Designing a nanobody against ApaG

The target is the protein ApaG from Acetobacteraceae, or possibly one domain of it. The site is a patch of beta strands with neighbouring loops.

Target sequence: MTSLPAFTARTGDVTVNVRPFWVDEHSDPDEHRYVWLYHVLIENNGQESIQLLSRSWTITDERGSQEQVHGEGVVGEQPIIAAKNSYQYTSGAELKTPSGFMEGIYHMIAPTSGHRFDVTVPAFSLDSPHHIGMTH

Starting nanobody sequence: QGQLVESGGGLVQPGGSLRLSCADAGDISILSFMAWYRQAPGKERELVARIFDELDIYYADFVKGRFTISRDNAKSTLYLQMNSLKPEDTAMYYCARITLLPPTKHYWGQGTRVTVSA

Predicted structure:
């Protein structure tokens, strides 16, 4: 796999990096099915453990149609990320258009203090070779 | 889908080792990750380790470098090498396959028992 775009956002001492991948073999443009995987890296550069409780996504397709999704945890868990450590996971997305983007928030807690806070997930593009660009 | 079948559990003394195996009769190329979970009596099932590929592996904090997850796609088999076993590792261990695309589904094996006692 050659170099892929990466999208990064920082919230305080927490950095979120997202790398999407187009998945040709599981997509079917004739059926309007477009599939990506995305790899997420969450780095806790702070002094305390943090725990990912839930996430909120806004998913925007090529036509500007938006879907909002809230769910507990990520990939079936609510990880505790120790100070100066990281957590990574891979997940997938399916659109009915050949391109779009996702953005969101992780809802976190610091377990020792009980302090709740939000961490920004950067907007990241979902692009495919089937995207028909607009020209003038 | 497929049937997940665990093996390799047993009785072992503290400090011992076991290697768990999970045969996945389903198509290994499905967009999913594989995982080991465990459940001690009276406790909730908890993630031990998960793997998407050799660059995307996660271990629960209690593992502390004692366990290694791996998968052999040619053999459609998931492994968990467990070293330096402790009495608190006593549990039923389950293999799981979790789909990456909505709706997220968990496919579970029947489990293999691990008992760590003197």
């Amino acid at each position: 796999m050659t170099s892929l775009p990466a999208f990064t956002a920082r919230t305080g001492d927490v950095t979120v990096n997202v790398r999407p991948f187009w998945v040709d073999e599981h997509s079917d443009p004739d059926e309007h099915r477009y599939v990506w995987l995305y790899h997420v890296l969450i780095e806790n550069n702070g002094q305390e453990s943090i725990q990912l409780l839930s996430r909120s996504w806004t998913i925007t397709d090529e036509r500007g149609s938006q879907e909002q999704v809230h769910g507990e945890g990520v990939v079936g868990e609510q990880p505790i990320i120790a100070a100066k450590n990281s957590y990574q996971y891979t997940s997938g997305a399916e659109l009915k258009t050949p391109s779009g983007f996702m953005e969101g928030i992780y809802h976190m807690i610091a377990p020792t203090s009980g302090h709740r806070f939000d961490v920004t997930v950067p907007a990241f593009s979902l692009d495919s070779p089937h995207h028909i660009g607009m020209t003038h | 889908q497929g049937q997940l079948v665990e093996s390799g559990g047993g009785l072992v003394q503290p400090g011992g080792s076991l290697r768990l195996s999970c045969a996945d009769a389903g198509d290994i190329s499905i967009l999913s990750f594989m995982a080991w979970y465990r459940q001690a009596p009276g406790k909730e099932r908890e993630l031990v380790a998960r793997i998407f590929d050799e660059l995307d592996i996660y271990y629960a904090d209690f593992v502390k470098g004692r366990f290694t997850i791996s998968r052999d796609n040619a053999k459609s088999t998931l492994y968990l090498q467990m070293n330096s076993l402790k009495p608190e590792d006593t549990a039923m261990y389950y293999c799981a396959r979790i789909t990456l695309l909505p709706p997220t589904k968990h496919y579970w094996g029947q489990g293999t028992r691990v008992t760590v006692s003197a």

The target's strands supply V35, L37, H39, R55 and the stretch from Y87 to A93, while its loops supply H26, V74, V75 and E77. Numbering runs sequentially along each chain and follows no antibody scheme. All structures and binding changes here are computed, not measured. Each design is made from the running best, initially the starting nanobody.

1. Do S29N, L31M and R50V hurt binding? In the binder's CDR1, S29 grazes target H26, and L31 rests against target H26 and L37. In CDR2, R50 forms a salt bridge with target E77 and a hydrogen bond with target Y87. Result: Yes, they hurt predicted binding. No reliable pose emerges, and the loss cannot be assigned to one replacement.

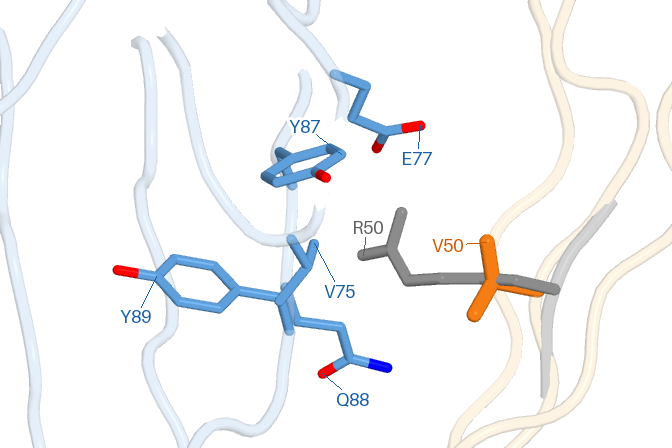
R50V overlaid on the earlier pose near target E77 and Y87, with the old side chain gray, the new one orange and target residues blue. These views use one predicted model apiece and draw its polar contacts as dashes; the text counts only contacts that most of the models share.

2. Does R50L alone, removing the arginine that bonds to target E77 and Y87, reduce how well the binder holds on? Result: Yes, the predicted hold is reduced. The pose is uncertain, but leucine probably lacks the reach and polar groups that suit this spot.

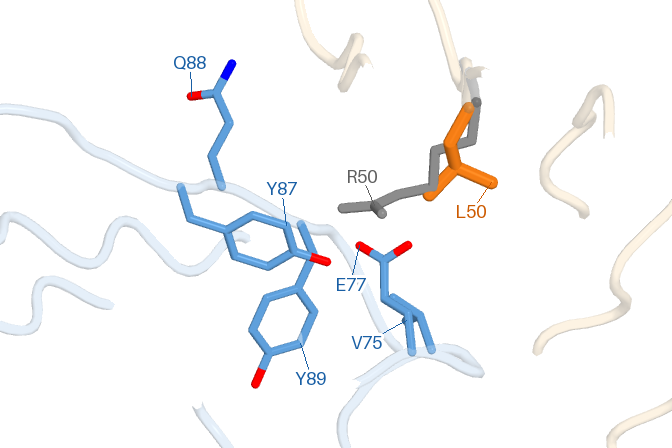
R50L overlaid on the earlier pose near target V75, E77 and Y87.

3. Do R50N, L55N and L101N affect binding? Binder R50 bonds to target E77 and Y87, L55 makes a backbone hydrogen bond to target Q88, and L101 in CDR3 lies against target V35, G92 and A93. Result: They seem to: predicted binding weakens. The binder cannot be placed with confidence. Asparagine may be too short at 50 or too polar at 101, but the effects are not separated.

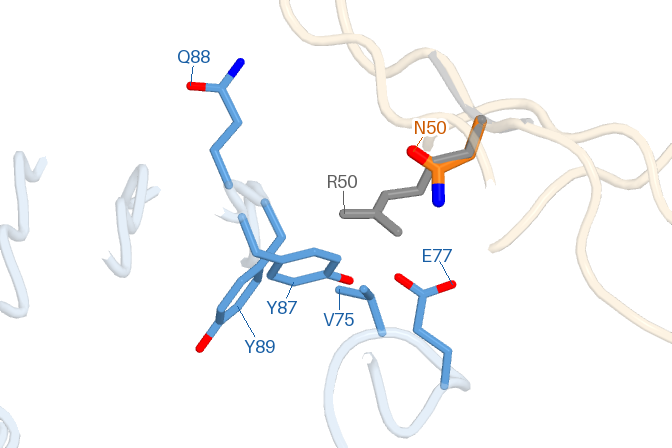
R50N overlaid on the earlier pose near target E77, Y87 and Q88.

4. Does the variant with L31N, F33L and R50V enhance binding? Binder L31 touches target H26 and L37, F33 in CDR1 meets target V75, and R50 bonds to target E77 and Y87. Result: No, it greatly reduces predicted binding. There is no dependable pose, though losing nonpolar CDR1 surface may compound the loss of arginine.

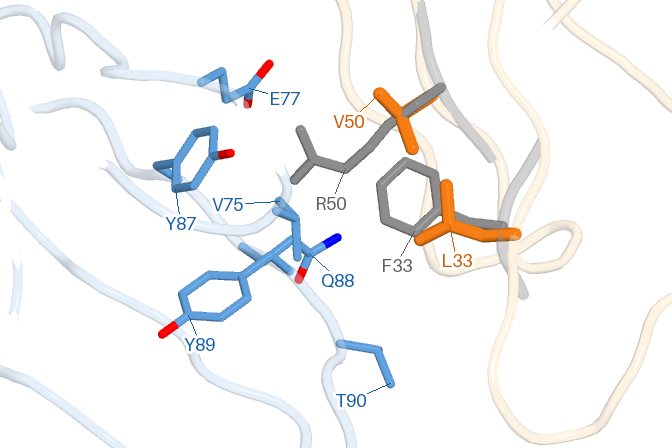
R50V and F33L overlaid on the earlier pose near target V75, E77 and T90.

5. Is the CDR3 combination L100V, L101F and T104Y harmful or helpful? Binder L100 touches target L37, T90 and S91 and bonds backbone to backbone with G92. Binder L101 covers target V35, G92 and A93, while T104 has no lasting contact. Result: Helpful, the prediction suggests, and this becomes the running best. V100 keeps the bond to target G92, loses T90 and adds a backbone bond to S91, while F101 covers the same patch as before. Y104 lies against target V74 and V75 and hydrogen-bonds to S91, and binder P102 now meets target R55. The broader CDR3 contact probably helps, though this design alone credits no single replacement.

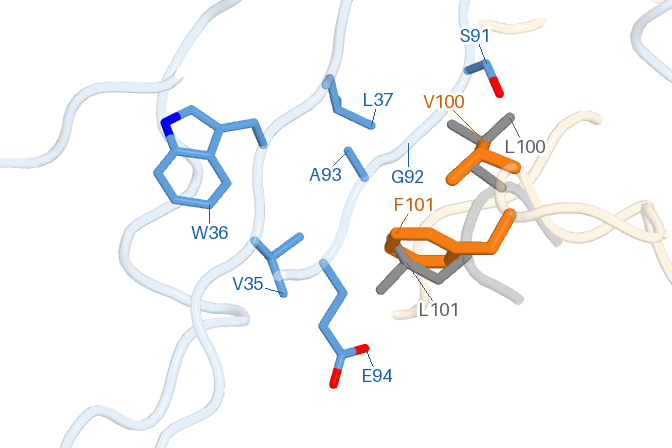
L101F and L100V beside target V35, L37, S91, G92 and A93.

6. Does Y104S, replacing the tyrosine that contacts target V74, V75 and S91, hurt binding? Result: Yes, it is predicted to hurt. Serine makes no steady contact, binder V100 loses target L37, and binder P102 loses target R55. A hydroxyl apparently achieves little without a ring to carry it forward and cover the valines.

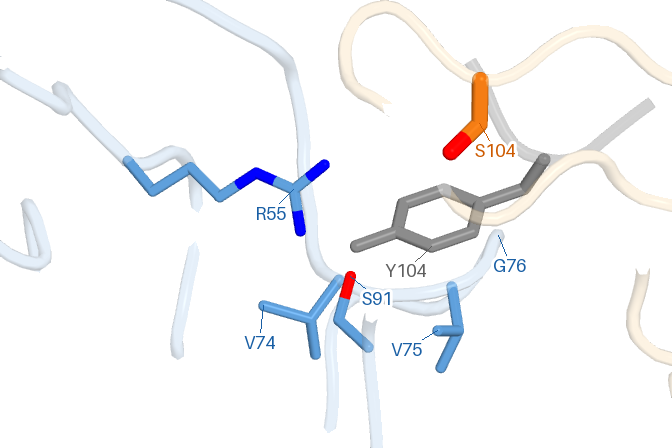
Y104S beside target V74, V75 and S91.

7. Does V100D loosen the binder's hold? The valine touches target L37 and S91 and makes backbone bonds to S91 and G92. Result: Yes, the modelled hold is reduced. The pose shifts as D100 forms a salt bridge with target R55 and hydrogen bonds with V75 and S91. The bond to target G92 disappears, binder R50 loses target Y87, and binder L31 trades target H26 and L37 for V35. The new charge pair probably fails to repay this rearrangement.

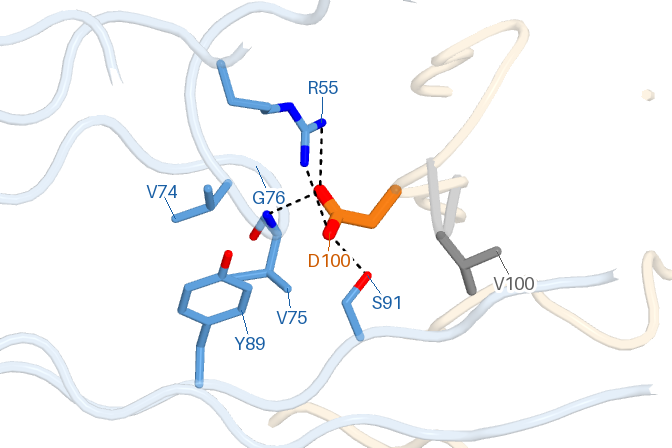
V100D near target R55, V75 and S91, with the old binder overlaid on the new pose.

8. Does F52Y affect binding? This CDR2 phenylalanine sits against target L37 and T90. Result: It seems to: predicted binding improves, and Y52 joins the running best. The tyrosine keeps only target T90, while binder I30 takes up target L37. Binder R50 shifts its packing from target V75 to E77, and binder F33 loses target T90. The added hydroxyl shows no bond to the target, so the contacts do not clearly explain the gain.

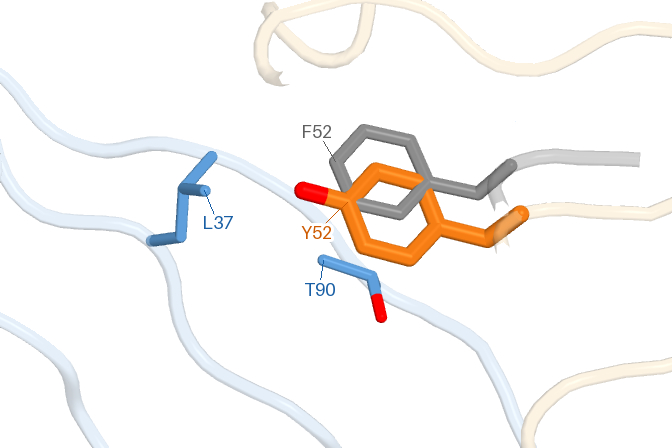
F52Y beside target L37 and T90.

9. Does the variant with R50F, D56A and Y104F enhance binding? Binder R50 now engages target E77, Y87, Q88 and Y89. D56 in CDR2 touches target Y89 and hydrogen-bonds to the backbone and side chain of T90, while binder Y104 contacts target V74, V75 and S91. Result: No, it sharply reduces computed binding. No trustworthy pose results. Each replacement removes hydrogen-bonding groups, which plausibly contributes.

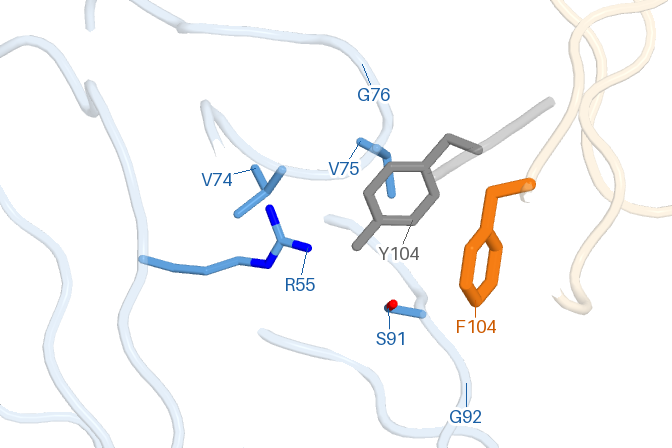
Y104F overlaid on the earlier pose near target V74, V75 and S91.

10. Are Y52F, D56W and I57V together harmful or helpful? Binder Y52 touches target T90, D56 hydrogen-bonds to that same threonine, and I57 has no steady contact. Result: Very harmful, by prediction. W56 lies against target F21 and H39 and gives up the T90 bonds. Binder F52 regains target L37 as I30 loses it, V57 stays uninvolved, and R50 loses its salt bridge. A bulky ring displacing the polar bonds at 56 is a likely cause, though it is not isolated.

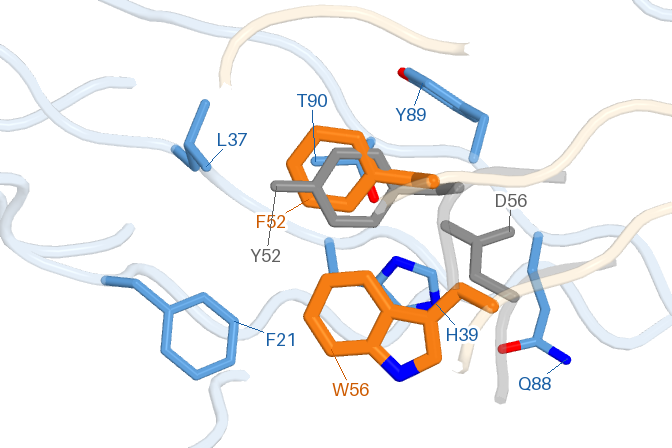
D56W and Y52F beside target F21, L37, H39 and T90.

11. Do S29K, Y52F and Y104R hurt binding? Binder S29 brushes target H26, Y52 meets target T90, and Y104 contacts target V74, V75 and S91. Result: Yes, they hurt predicted binding badly. The pose is unreliable, so a poor match between arginine and the target's valines is only one possible reason.

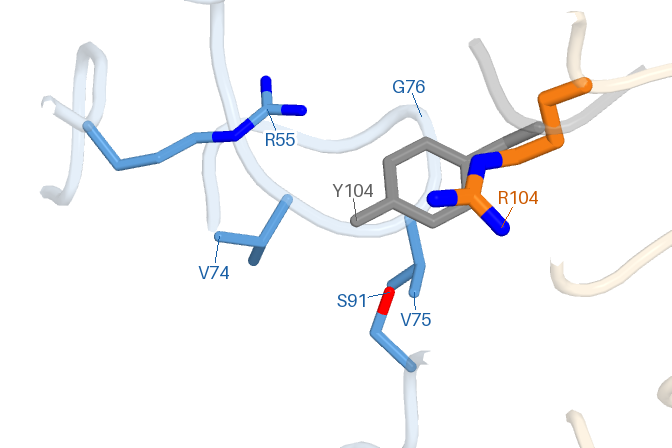
Y104R beside target R55, V74 and V75.

12. Do F33Y, D53N and D56E reduce the hold on the target? Binder F33 touches target V75, D53 in CDR2 has no lasting contact, and D56 engages target Y89 and T90. Result: No, the predicted hold becomes firmer, and all three enter the running best. Y33 keeps target V75 and adds a hydrogen bond to the T90 backbone. E56 retains the aspartate's contacts and reaches target Q88, while N53 stays free. Binder L31 loses target L37, and binder R50 trades target E77, salt bridge included, for V75. The added strand contacts may outweigh these losses.

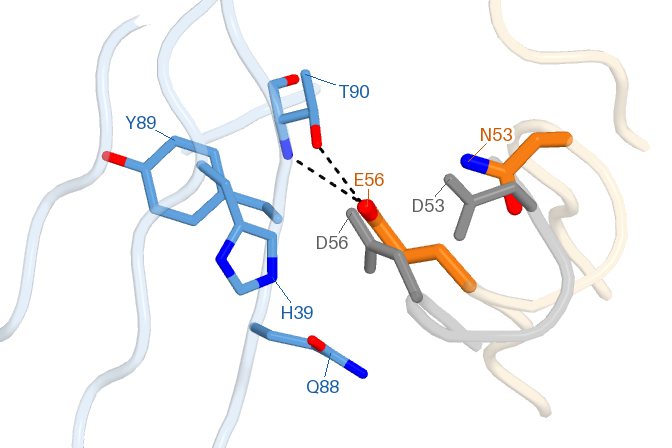
D56E and D53N with target Q88, Y89 and T90.

13. Do the CDR1 replacements I30T, L31V and Y33M affect binding? Binder I30 and L31 now both touch target H26, and Y33 contacts target V75 and T90. Result: They seem to: modelled binding weakens greatly. No clear pose emerges. Smaller side chains at 30 and 31 and the missing tyrosine could each contribute.

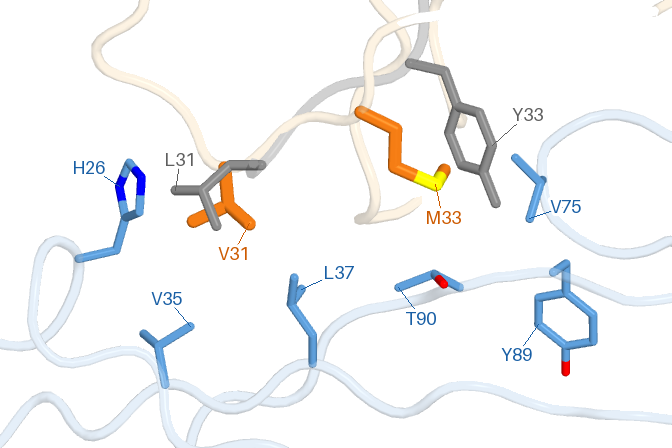
L31V and Y33M beside target H26, L37, V75 and T90.

14. Does the L55D variant enhance binding? In the running best, this CDR2 leucine has no steady target contact. Result: Yes, it enhances predicted binding, and D55 is carried forward. It makes a backbone hydrogen bond to target Q88. Leucine made that bond in the starting nanobody, so aspartate may act indirectly, perhaps by favoring a suitable loop shape.

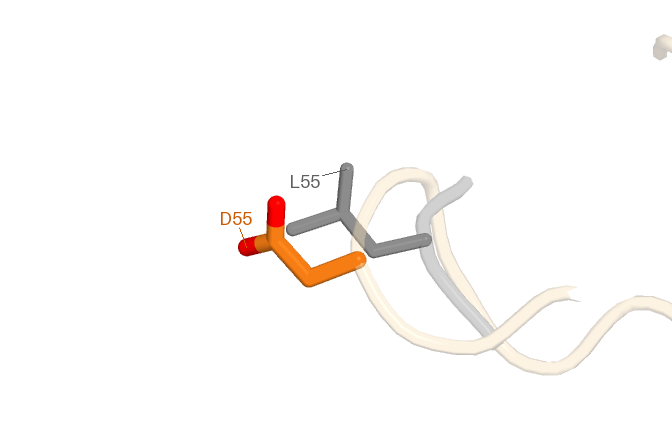
L55D, with no target residue near enough to be drawn.

15. Is E56H harmful or helpful? The glutamate lies along target Q88 and Y89 and bonds to the backbone and side chain of T90. Result: Very harmful, according to the prediction. Histidine touches target H39 and bonds to Q88 and T90, but loses Y89 and the T90 backbone bond. A carboxylate probably suits this exposed strand backbone better than a ring does.

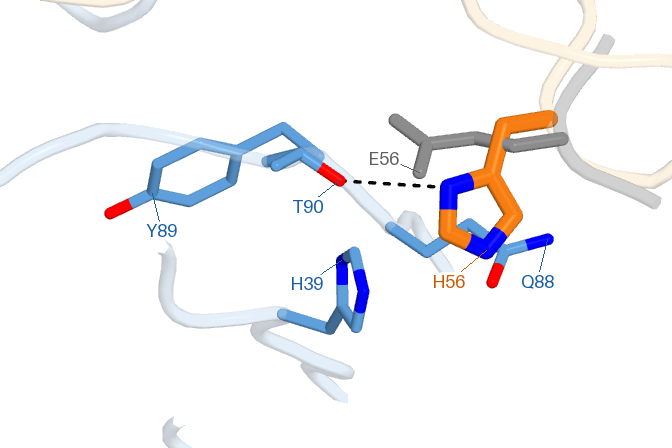
E56H beside target H39, Q88, Y89 and T90.

16. Does P102Q hurt binding? This CDR3 proline rests against target R55. Result: Yes, it hurts computed binding. Yet glutamine hydrogen-bonds to target Y38 and R55 and touches V69, and binder Y104 also reaches target R55. These contacts do not explain the loss; proline's rigidity may help shape the loop.

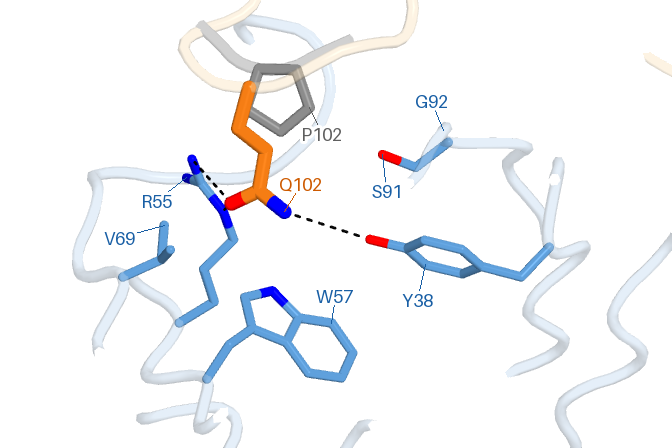
P102Q beside target Y38, R55 and V69.

17. Does F101L, replacing the ring over target V35, G92 and A93, reduce the binder's hold? Result: Yes, the predicted hold is reduced. Leucine touches the same residues, but binder P102 loses target R55 and binder Y104 loses target V74 and V75. Phenylalanine probably helps position the rest of CDR3.

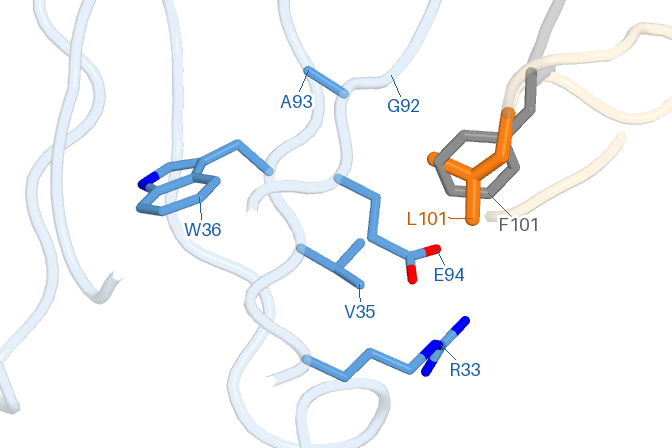
F101L beside target V35, G92 and A93.

18. Do I30A, R50S and Y52F affect binding? Binder I30 touches target L37, R50 meets target V75 and bonds to Y87, and binder Y52 rests on target T90. Result: They seem to: predicted binding weakens sharply. The pose is unresolved, but the loss fits the earlier single replacements at 50 and 52.

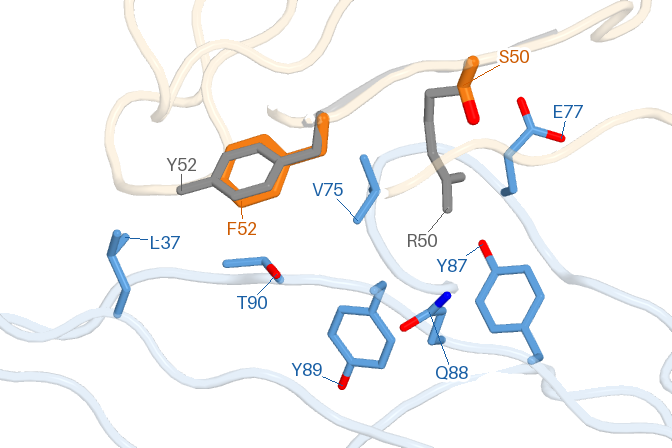
Y52F and R50S overlaid on the earlier pose near target L37, V75, Y87 and T90.

The overall best is design 14, which carries F33Y, F52Y, D53N, L55D, D56E, L100V, L101F and T104Y. Its interface is modelled with confidence, and it is predicted to bind far better than the starting nanobody.

Final sequence: QGQLVESGGGLVQPGGSLRLSCADAGDISILSYMAWYRQAPGKERELVARIYNEDEIYYADFVKGRFTISRDNAKSTLYLQMNSLKPEDTAMYYCARITVFPPYKHYWGQGTRVTVSA

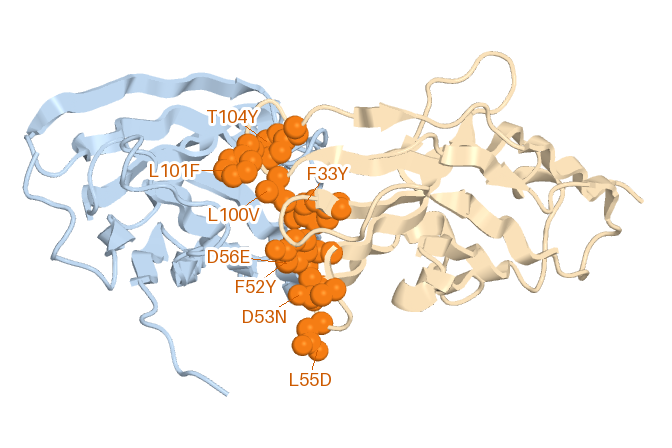
The final complex, with the target pale blue, the binder pale orange and side chains that differ from the start as orange spheres.

The predictions favor a binder that hydrogen-bonds along the target stretch from Y87 to G92 and covers the nonpolar patches beside it. In CDR2, that means arginine at 50 facing target Y87, although its salt bridge appears dispensable, along with tyrosine at 52, aspartate at 55 and a carboxylate at 56 for target T90. In CDR3, they favor a nonpolar residue at 100 whose backbone pairs with target G92, phenylalanine at 101, proline at 102 and tyrosine at 104 over target V74 and V75. Nonpolar residues at 30 and 31 and tyrosine at 33 have support only from combined replacements.

The predictions argue against replacing binder R50, putting a ring at 56, introducing aspartate at 100, or shrinking 101 or 104. Extra polar contacts, as with glutamine at 102, do not by themselves improve predicted binding.